The target was holo-[acyl-carrier-protein] synthase from Heyndrickxia coagulans.

Target sequence: MEKGIAQIRRVFSKRAEPPSWIPAERFTGAYFHGRQRHRSSVKIGYRKFCGLYSGKTEGEHMIKGIGIDIVELERIKKLYERQPRFPGRILTKAEQQKFCKLTEKRKIEFLAGRFAAKEAYSKAFGTGIGGALSFQEIEIAKDENGRPYFSKPAEPHAHLSITHSREYAFAQVILED

Starting binder sequence: MDIFEFNANGRQWRLTIYYDEDGDADDAWLRDLSDPDDVGVFFPVNPEDDGETIAQAAYDYAR

This is the structural model for those sequences.
């Protein structure tokens, strides 16, 4: 009787409040009373994935997390065809402006790549999508050479690669603190 | 928006509920987080339902 139904957890609630610009350090701090990640009881191995202090704090390039995601272009296409609001749920306003100028074929590739990239980011960040990050809080832009990068959030520092084949989009994300 | 997570049918699910500017529920996005191929489904919701009511309906769908 109590099983299943009692297991619905609200993990996030934000009304019309502006985007929660919680810097990674503030977000980390807010989660802090659970524990400090570099507590002495945690060894070097723990640091390999969290980017916590392992002795390379200056120019800290410790990997905090790694995420990869793959998504079928056809699944994105079907979702978009059935749900016209899908791009607005995944893309930031800046990304939507770019999206709107694309051909229909390139729209699907764009959506799939951004979806995969934001999924990979969430996986790298922690327990996947379990954090407070929504797709709208992650933004991807292109640099002078056309390489994609995360323009939001500013922290932690993230590296991004996106590619696709005829049928799939792939993204890999590496987070550093 | 509101995000709920639950376990149903041995799988982990996430429901995202979107609200319009008046605070009324607009649509929802249900995803099976245990399926790496799942991109989820969007569905309209009753604007007068609260988040818990919508989440219960999503749970009933997923079980």
């Amino acid at each position: 009787m109590e099983k299943g139904i009692a297991q619905i957890r609200r993990v996030f609630s934000k009304r019309a409040e502006p985007p929660s610009w919680i810097p990674a350090e503030r977000f980390t701090g807010a989660y802090f009373h659970g524990r400090q990640r570099h507590r002495s009881s945690v060894k070097i191995g723990y640091r390999k994935f969290c980017g916590l202090y392992s002795g390379k704090t200056e120019g800290e390039h410790m990997i905090k997390g790694i995420g990869i995601d793959i998504v079928e272009l056809e699944r994105i296409k079907k979702l978009y065809e059935r749900q016209p609001r899908f791009p607005g749920r995944i893309l930031t306003k800046a990304e939507q402006q770019k999206f709107c100028k694309l051909t229909e074929k390139r729209k699907i590739e764009f959506l799939a790549g951004r979806f995969a990239a934001k999924e990979a980011y969430s996986k790298a960040f922690g327990t996947g999508i379990g954090g407070a990050l929504s797709f709208q809080e992650i933004e991807i832009a292109k640099d002078e050479n056309g390489r994609p990068y995360f323009s939001k959030p500013a922290e932690p520092h993230a590296h991004l690669s996106i590619t696709h084949s005829r049928e799939y989009a792939f993204a890999q994300v590496i987070l550093e603190d | 928006m509101d995000i709920f997570e639950f376990n149903a049918n041995g799988r982990q699910w996430r429901l995202t509920i979107y609200y319009d500017e008046d605070g009324d529920a607009d649509d929802a996005w249900l995803r099976d987080l245990s399926d790496p191929d799942d991109v989820g489904v969007f569905f309209p919701v009753n604007p007068e339902d609260d988040g818990e009511t919508i989440a219960q309906a999503a749970y009933d769908y997923a079980r």

All structures and outcomes here were computed, and none was confirmed by experiment.

The first design carried the binder mutations E5R, V39E and Y59L. Its predicted engagement of the target waned sharply, and no reliable pose emerged. E5, in the first strand, had formed a salt bridge with target R9, which arginine would be likely to repel. The loop residue V39 had rested against target R75, L79 and F115, a partly hydrophobic site that may suit glutamate poorly, and Y59 in the helix had covered target I8. Any of the three could have been responsible.

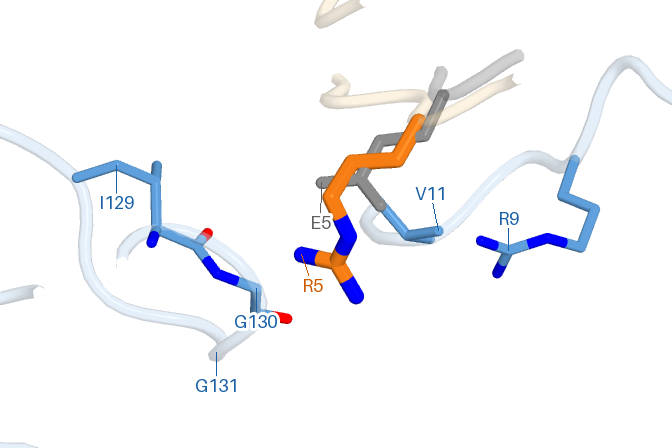
E5R laid onto the earlier pose near target R9 and V11, with the old side chain gray, the new one orange and target residues blue. Throughout, dashed lines are the polar contacts of just the one model drawn; the description keeps to bonds found in a majority of the models.

For D26Q with F42E, the model expected binding to fall steeply, again without a dependable pose. Glutamine removed the charge with which D26, in the third strand, had paired with target R85 and R89. F42, in the fourth strand, had lain against target L79, Q83, F86 and R89, and replacing its ring with a carboxylate probably sacrificed much nonpolar contact.

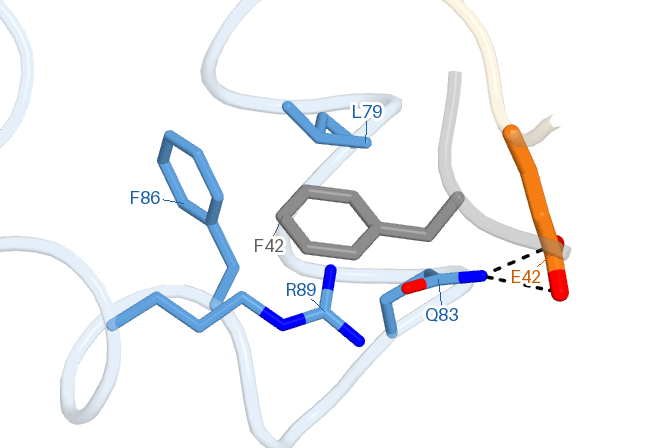
F42E with target L79, Q83, F86 and R89.

With E5L and V41D, the binder was expected to bind more tightly, and this design became the running best. L5 gave up the salt bridge to target R9 but kept the backbone hydrogen bond to it and the contact with target V11. In the fourth strand, where V41 had made no lasting contact, D41 formed a salt bridge with target R82. Binder R14 also gained one with target E119. The new charge pairs plausibly outweighed the lost one.

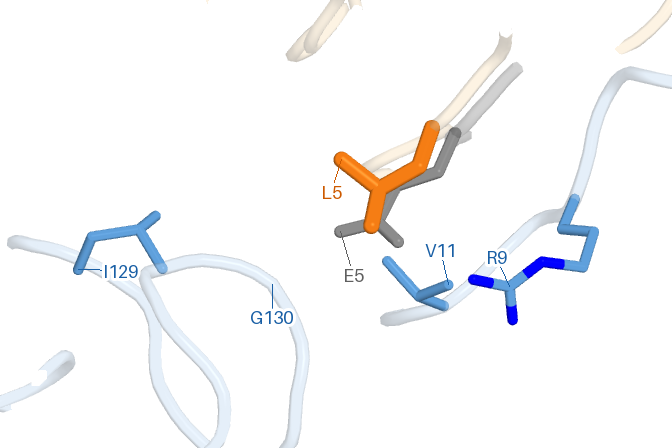
E5L with target R9, V11, I129 and G130.

One would expect the variant with L5A, Y18F and D37E to bind far more weakly than the running best. It could not be placed reliably on the target. Alanine offered less surface to target V11, and phenylalanine removed the hydroxyl from Y18, a second-strand residue lying against target R89. Glutamate lengthened the loop residue D37 while keeping its negative charge, which had sat near target E72.

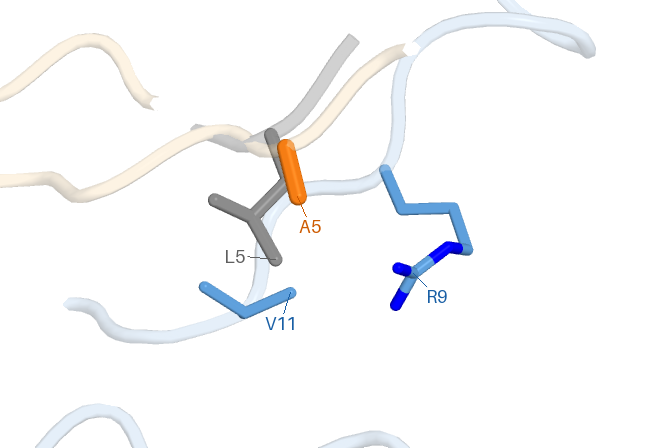
L5A with target R9 and V11.

Engagement by the R31Y, Q56A variant was predicted to drop greatly, and its pose was uncertain. R31, in the third strand, had touched target F115 and formed a salt bridge with target E119, which tyrosine could not reproduce. Q56 in the helix had only grazed target G4, I5 and I8, so the lost charge pair seemed the likelier cause.

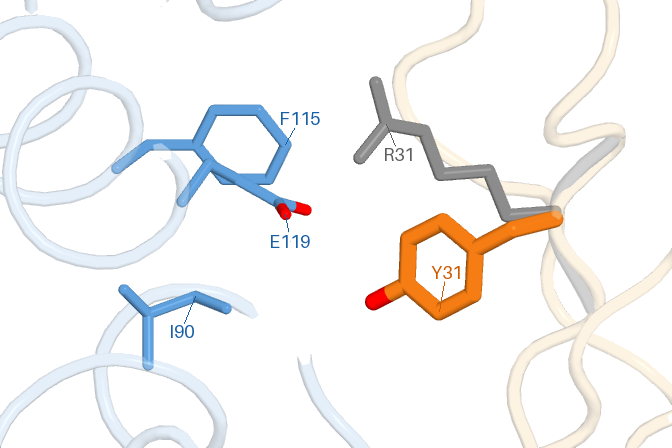
R31Y laid onto the earlier pose, with target I90, F115 and E119.

For F4V, R31Y and D37I together, the model expected a large fall in binding and found no convincing pose. F4, in the first strand, had spread across target I8, R9 and R10, a surface that valine could cover less fully. The bridge from R31 to target E119 was again forfeited, and isoleucine put a branched, nonpolar group in the loop beside target R75. These effects could not be separated.

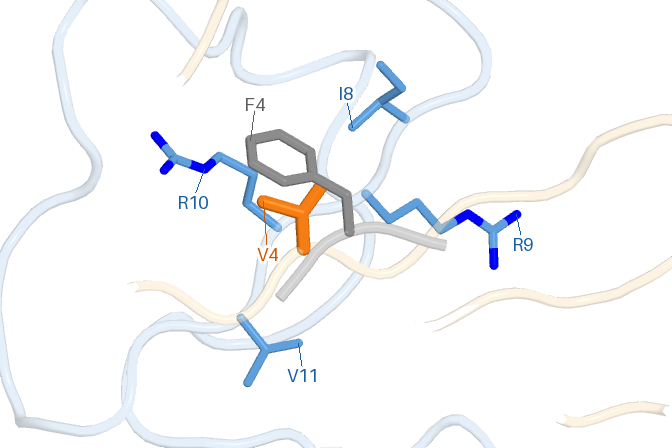
F4V with target I8, R9, R10 and V11.

With D2R and F4Y in the first strand, the binder was expected to bind about as tightly as before. D2 had made a salt bridge with target R10 and a hydrogen bond to target S13, whereas R2 merely touched S13 and brought a like charge close to R10. Y4 retained an aromatic ring against target I8 and R10, though it lost R9. New contacts from binder R14 and L33 to target I129 may have offset the losses. Neither mutation was kept.

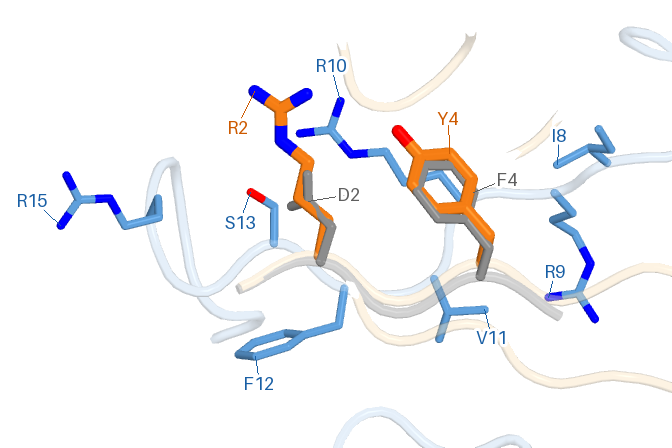
D2R and F4Y with target I8, R9, R10, V11, F12, S13 and R15.

One would expect the D26T, Q56T variant to hold the target roughly as well as the running best, which stayed in place. T26 exchanged salt bridges with target R85 and R89 for a hydrogen bond to R89, while T56 remained at the fringe, near target I5 and I8. A charge at binder position 26 thus appeared dispensable here, perhaps because a polar link survived and neighboring D27 was still acidic.

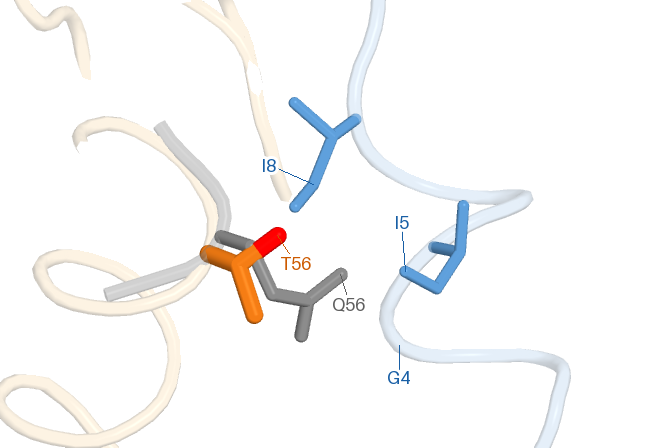
Q56T with target G4, I5 and I8.

Predicted engagement by the M1V, Y59R variant intensified, and both mutations were carried forward. At the tip of the first strand, V1 reproduced methionine's contacts with target F12 and S134 and its backbone hydrogen bond to target K14. In the helix, R59 lost tyrosine's contact with target G4, stayed against I8 and added a hydrogen bond to Q7. Arginine combines a nonpolar stem with a polar tip, which may explain the gain, although a contribution from V1 could not be excluded.

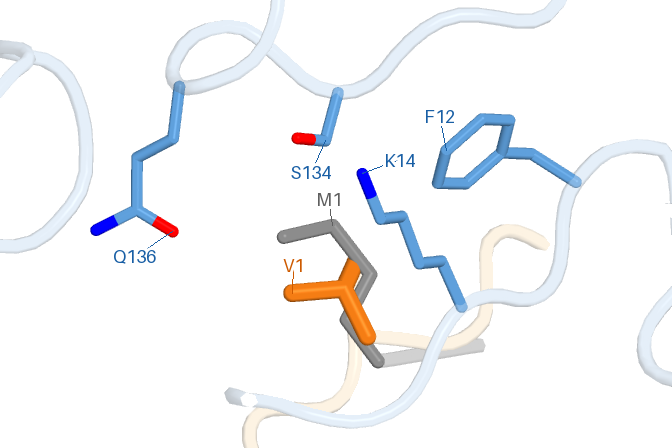
M1V with target F12, K14, S134 and Q136.

For I3W with F4E, the model expected binding to decline severely, and the binder adopted a different pose. I3 had made backbone hydrogen bonds with target V11 and F12 and nestled against their side chains, but W3 lay against target G130 and G131 instead. E4 kept none of phenylalanine's contacts with target I8, R9 and R10. Added bulk at one position and a lost ring at the next probably undid the pairing of binder and target strands.

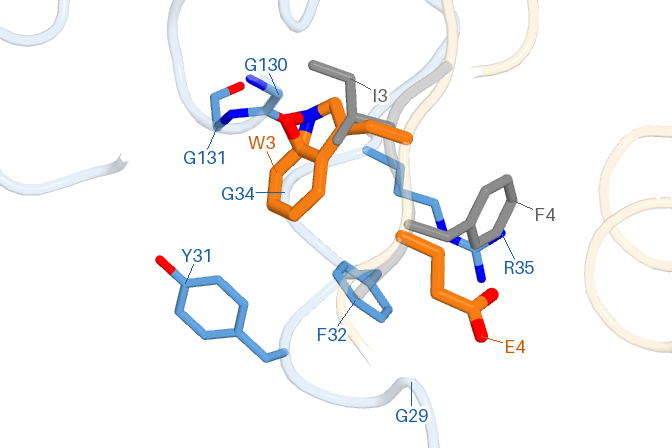
I3W and F4E, with the old binder laid onto the new pose, near target Y31, F32, R35, G130 and G131.

With F4P and D37I, the binder was expected to bind much less tightly, again in an altered pose. P4 had no steady contact with the target, and I37 touched target R75 without the former backbone hydrogen bond. Proline lacks an amide hydrogen and fits poorly within a β-strand, so it may have distorted the binder's first strand as well as removing the ring.

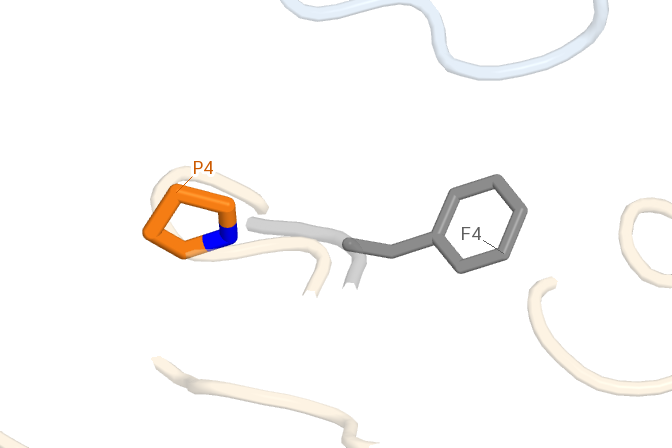
F4P, with the old binder laid onto the new pose and no target residue close enough to be drawn.

One would expect the L5I, R59E variant to bind more weakly than the running best. Isoleucine preserved leucine's contacts with target R9 and V11. E59 lay against target I5 and I8 but lost the hydrogen bond to target Q7. Nearby, binder F4 lost contact with target R9, and binder E52 lost its salt bridge to target R10. The charge reversal may have shifted the helix, though it was not tested alone.

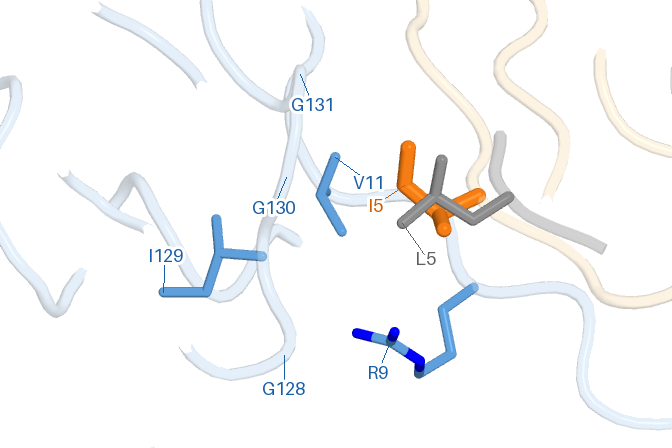
L5I with target R9, V11, G128, I129, G130 and G131.

Engagement by the Y18D, D37K variant was predicted to weaken drastically, leaving no trustworthy pose. Y18 had rested against target R89 and hydrogen-bonded to its backbone, an arrangement the much shorter aspartate was unlikely to match. Lysine at 37 removed the like charge near target E72 but introduced one near target R75, so it may have traded one repulsion for another.

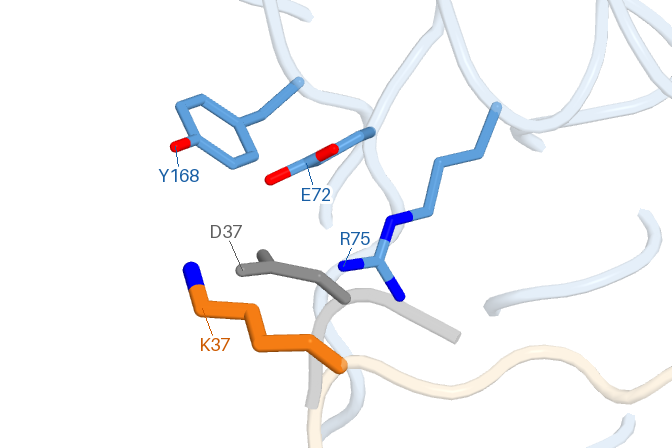
D37K with target E72, R75 and Y168.

For L5E, D37S and A62V, the model expected binding to rise, and this design became the running best. E5 restored the salt bridge with target R9 while still touching V11. S37 kept the backbone hydrogen bond to target R75 and, being small and neutral, avoided a like charge beside either E72 or R75. Binder Y19 also gained a hydrogen bond to target R15. Position 62 made no steady contact as alanine or valine, so the contacts favored the other two mutations as explanations.

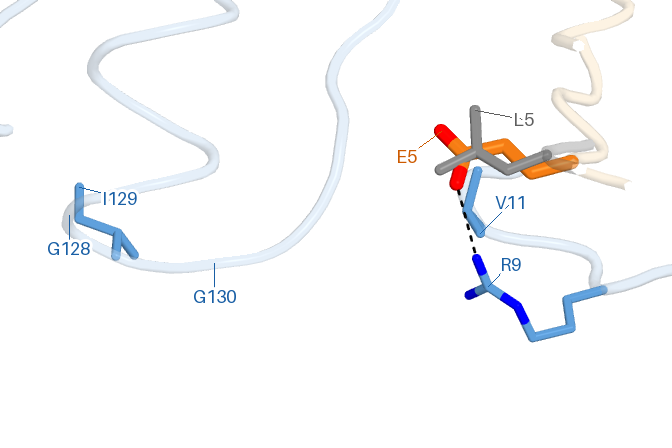
L5E with target R9, V11, G128, I129 and G130.

With Y18F and D26N, the binder was expected to bind far less tightly. F18 still lay against target R89 but, lacking the hydroxyl, lost the hydrogen bond to its backbone. N26 only brushed target R85 and R89, where aspartate had formed salt bridges. Since the tolerated T26 had kept a hydrogen bond to R89, the damage may have come from losing both residues' polar links to that arginine at once.

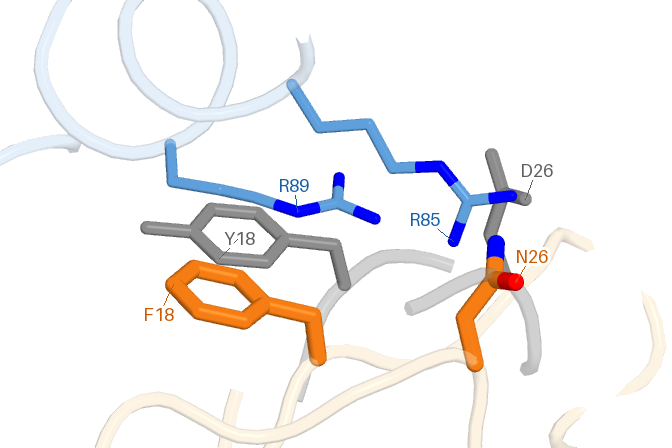
D26N and Y18F with target R85 and R89.

One would expect the E5M, F42T variant to bind much more weakly than the running best, and no pose could be assigned with confidence. Methionine could not pair with target R9, but leucine had been accommodated at this position. Suspicion therefore fell more on T42, which was probably too small to replace the ring against target L79, Q83, F86 and R89.

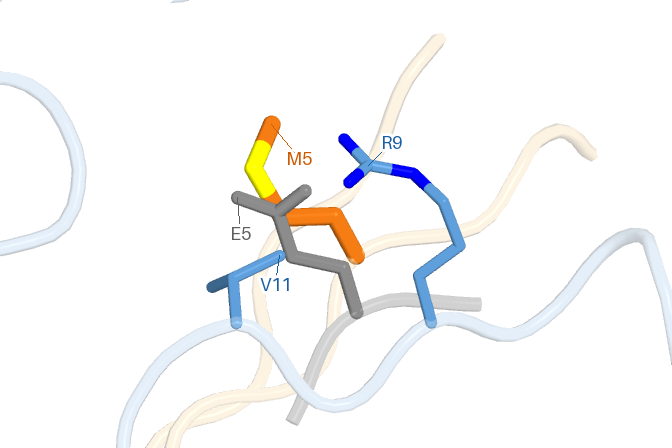
E5M with target R9 and V11.

The best design overall differed from the start by M1V, D37S, V41D, Y59R and A62V. It was predicted to bind far better than the starting binder, with a confidently modelled interface.

Its sequence was: VDIFEFNANGRQWRLTIYYDEDGDADDAWLRDLSDPSDVGDFFPVNPEDDGETIAQAARDYVR

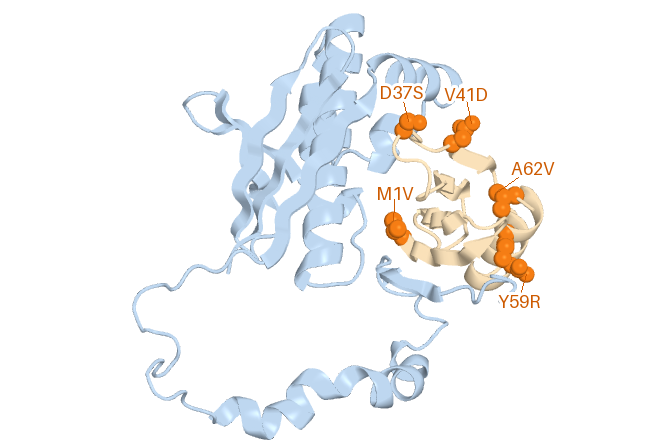
The final complex, with the target pale blue, the binder pale orange and side chains that differ from the start as orange spheres.

The predictions favored a binder whose first strand paired with the target backbone between R9 and K14, with isoleucine at position 3 and an aromatic ring at 4. They also favored binder F42 against target L79 and F86, accompanied by V39 and the untested W29 near target F115. Around these nonpolar contacts, the target's arginines were met by acidic or hydrogen-bonding groups: binder E5 at R9, D41 at R82, and D26, D27 and Y18 at R85 and R89. Binder R31 complemented target E119, a small neutral residue suited position 37, and arginine suited position 59 beside target I8.

The predictions argued against removing the rings at binder positions 4 and 42, placing tryptophan at 3, tyrosine at 31 or long or bulky side chains at 37, and stripping the polar partners from target R89. Because every design combined mutations, these preferences remained inferences about the individual positions.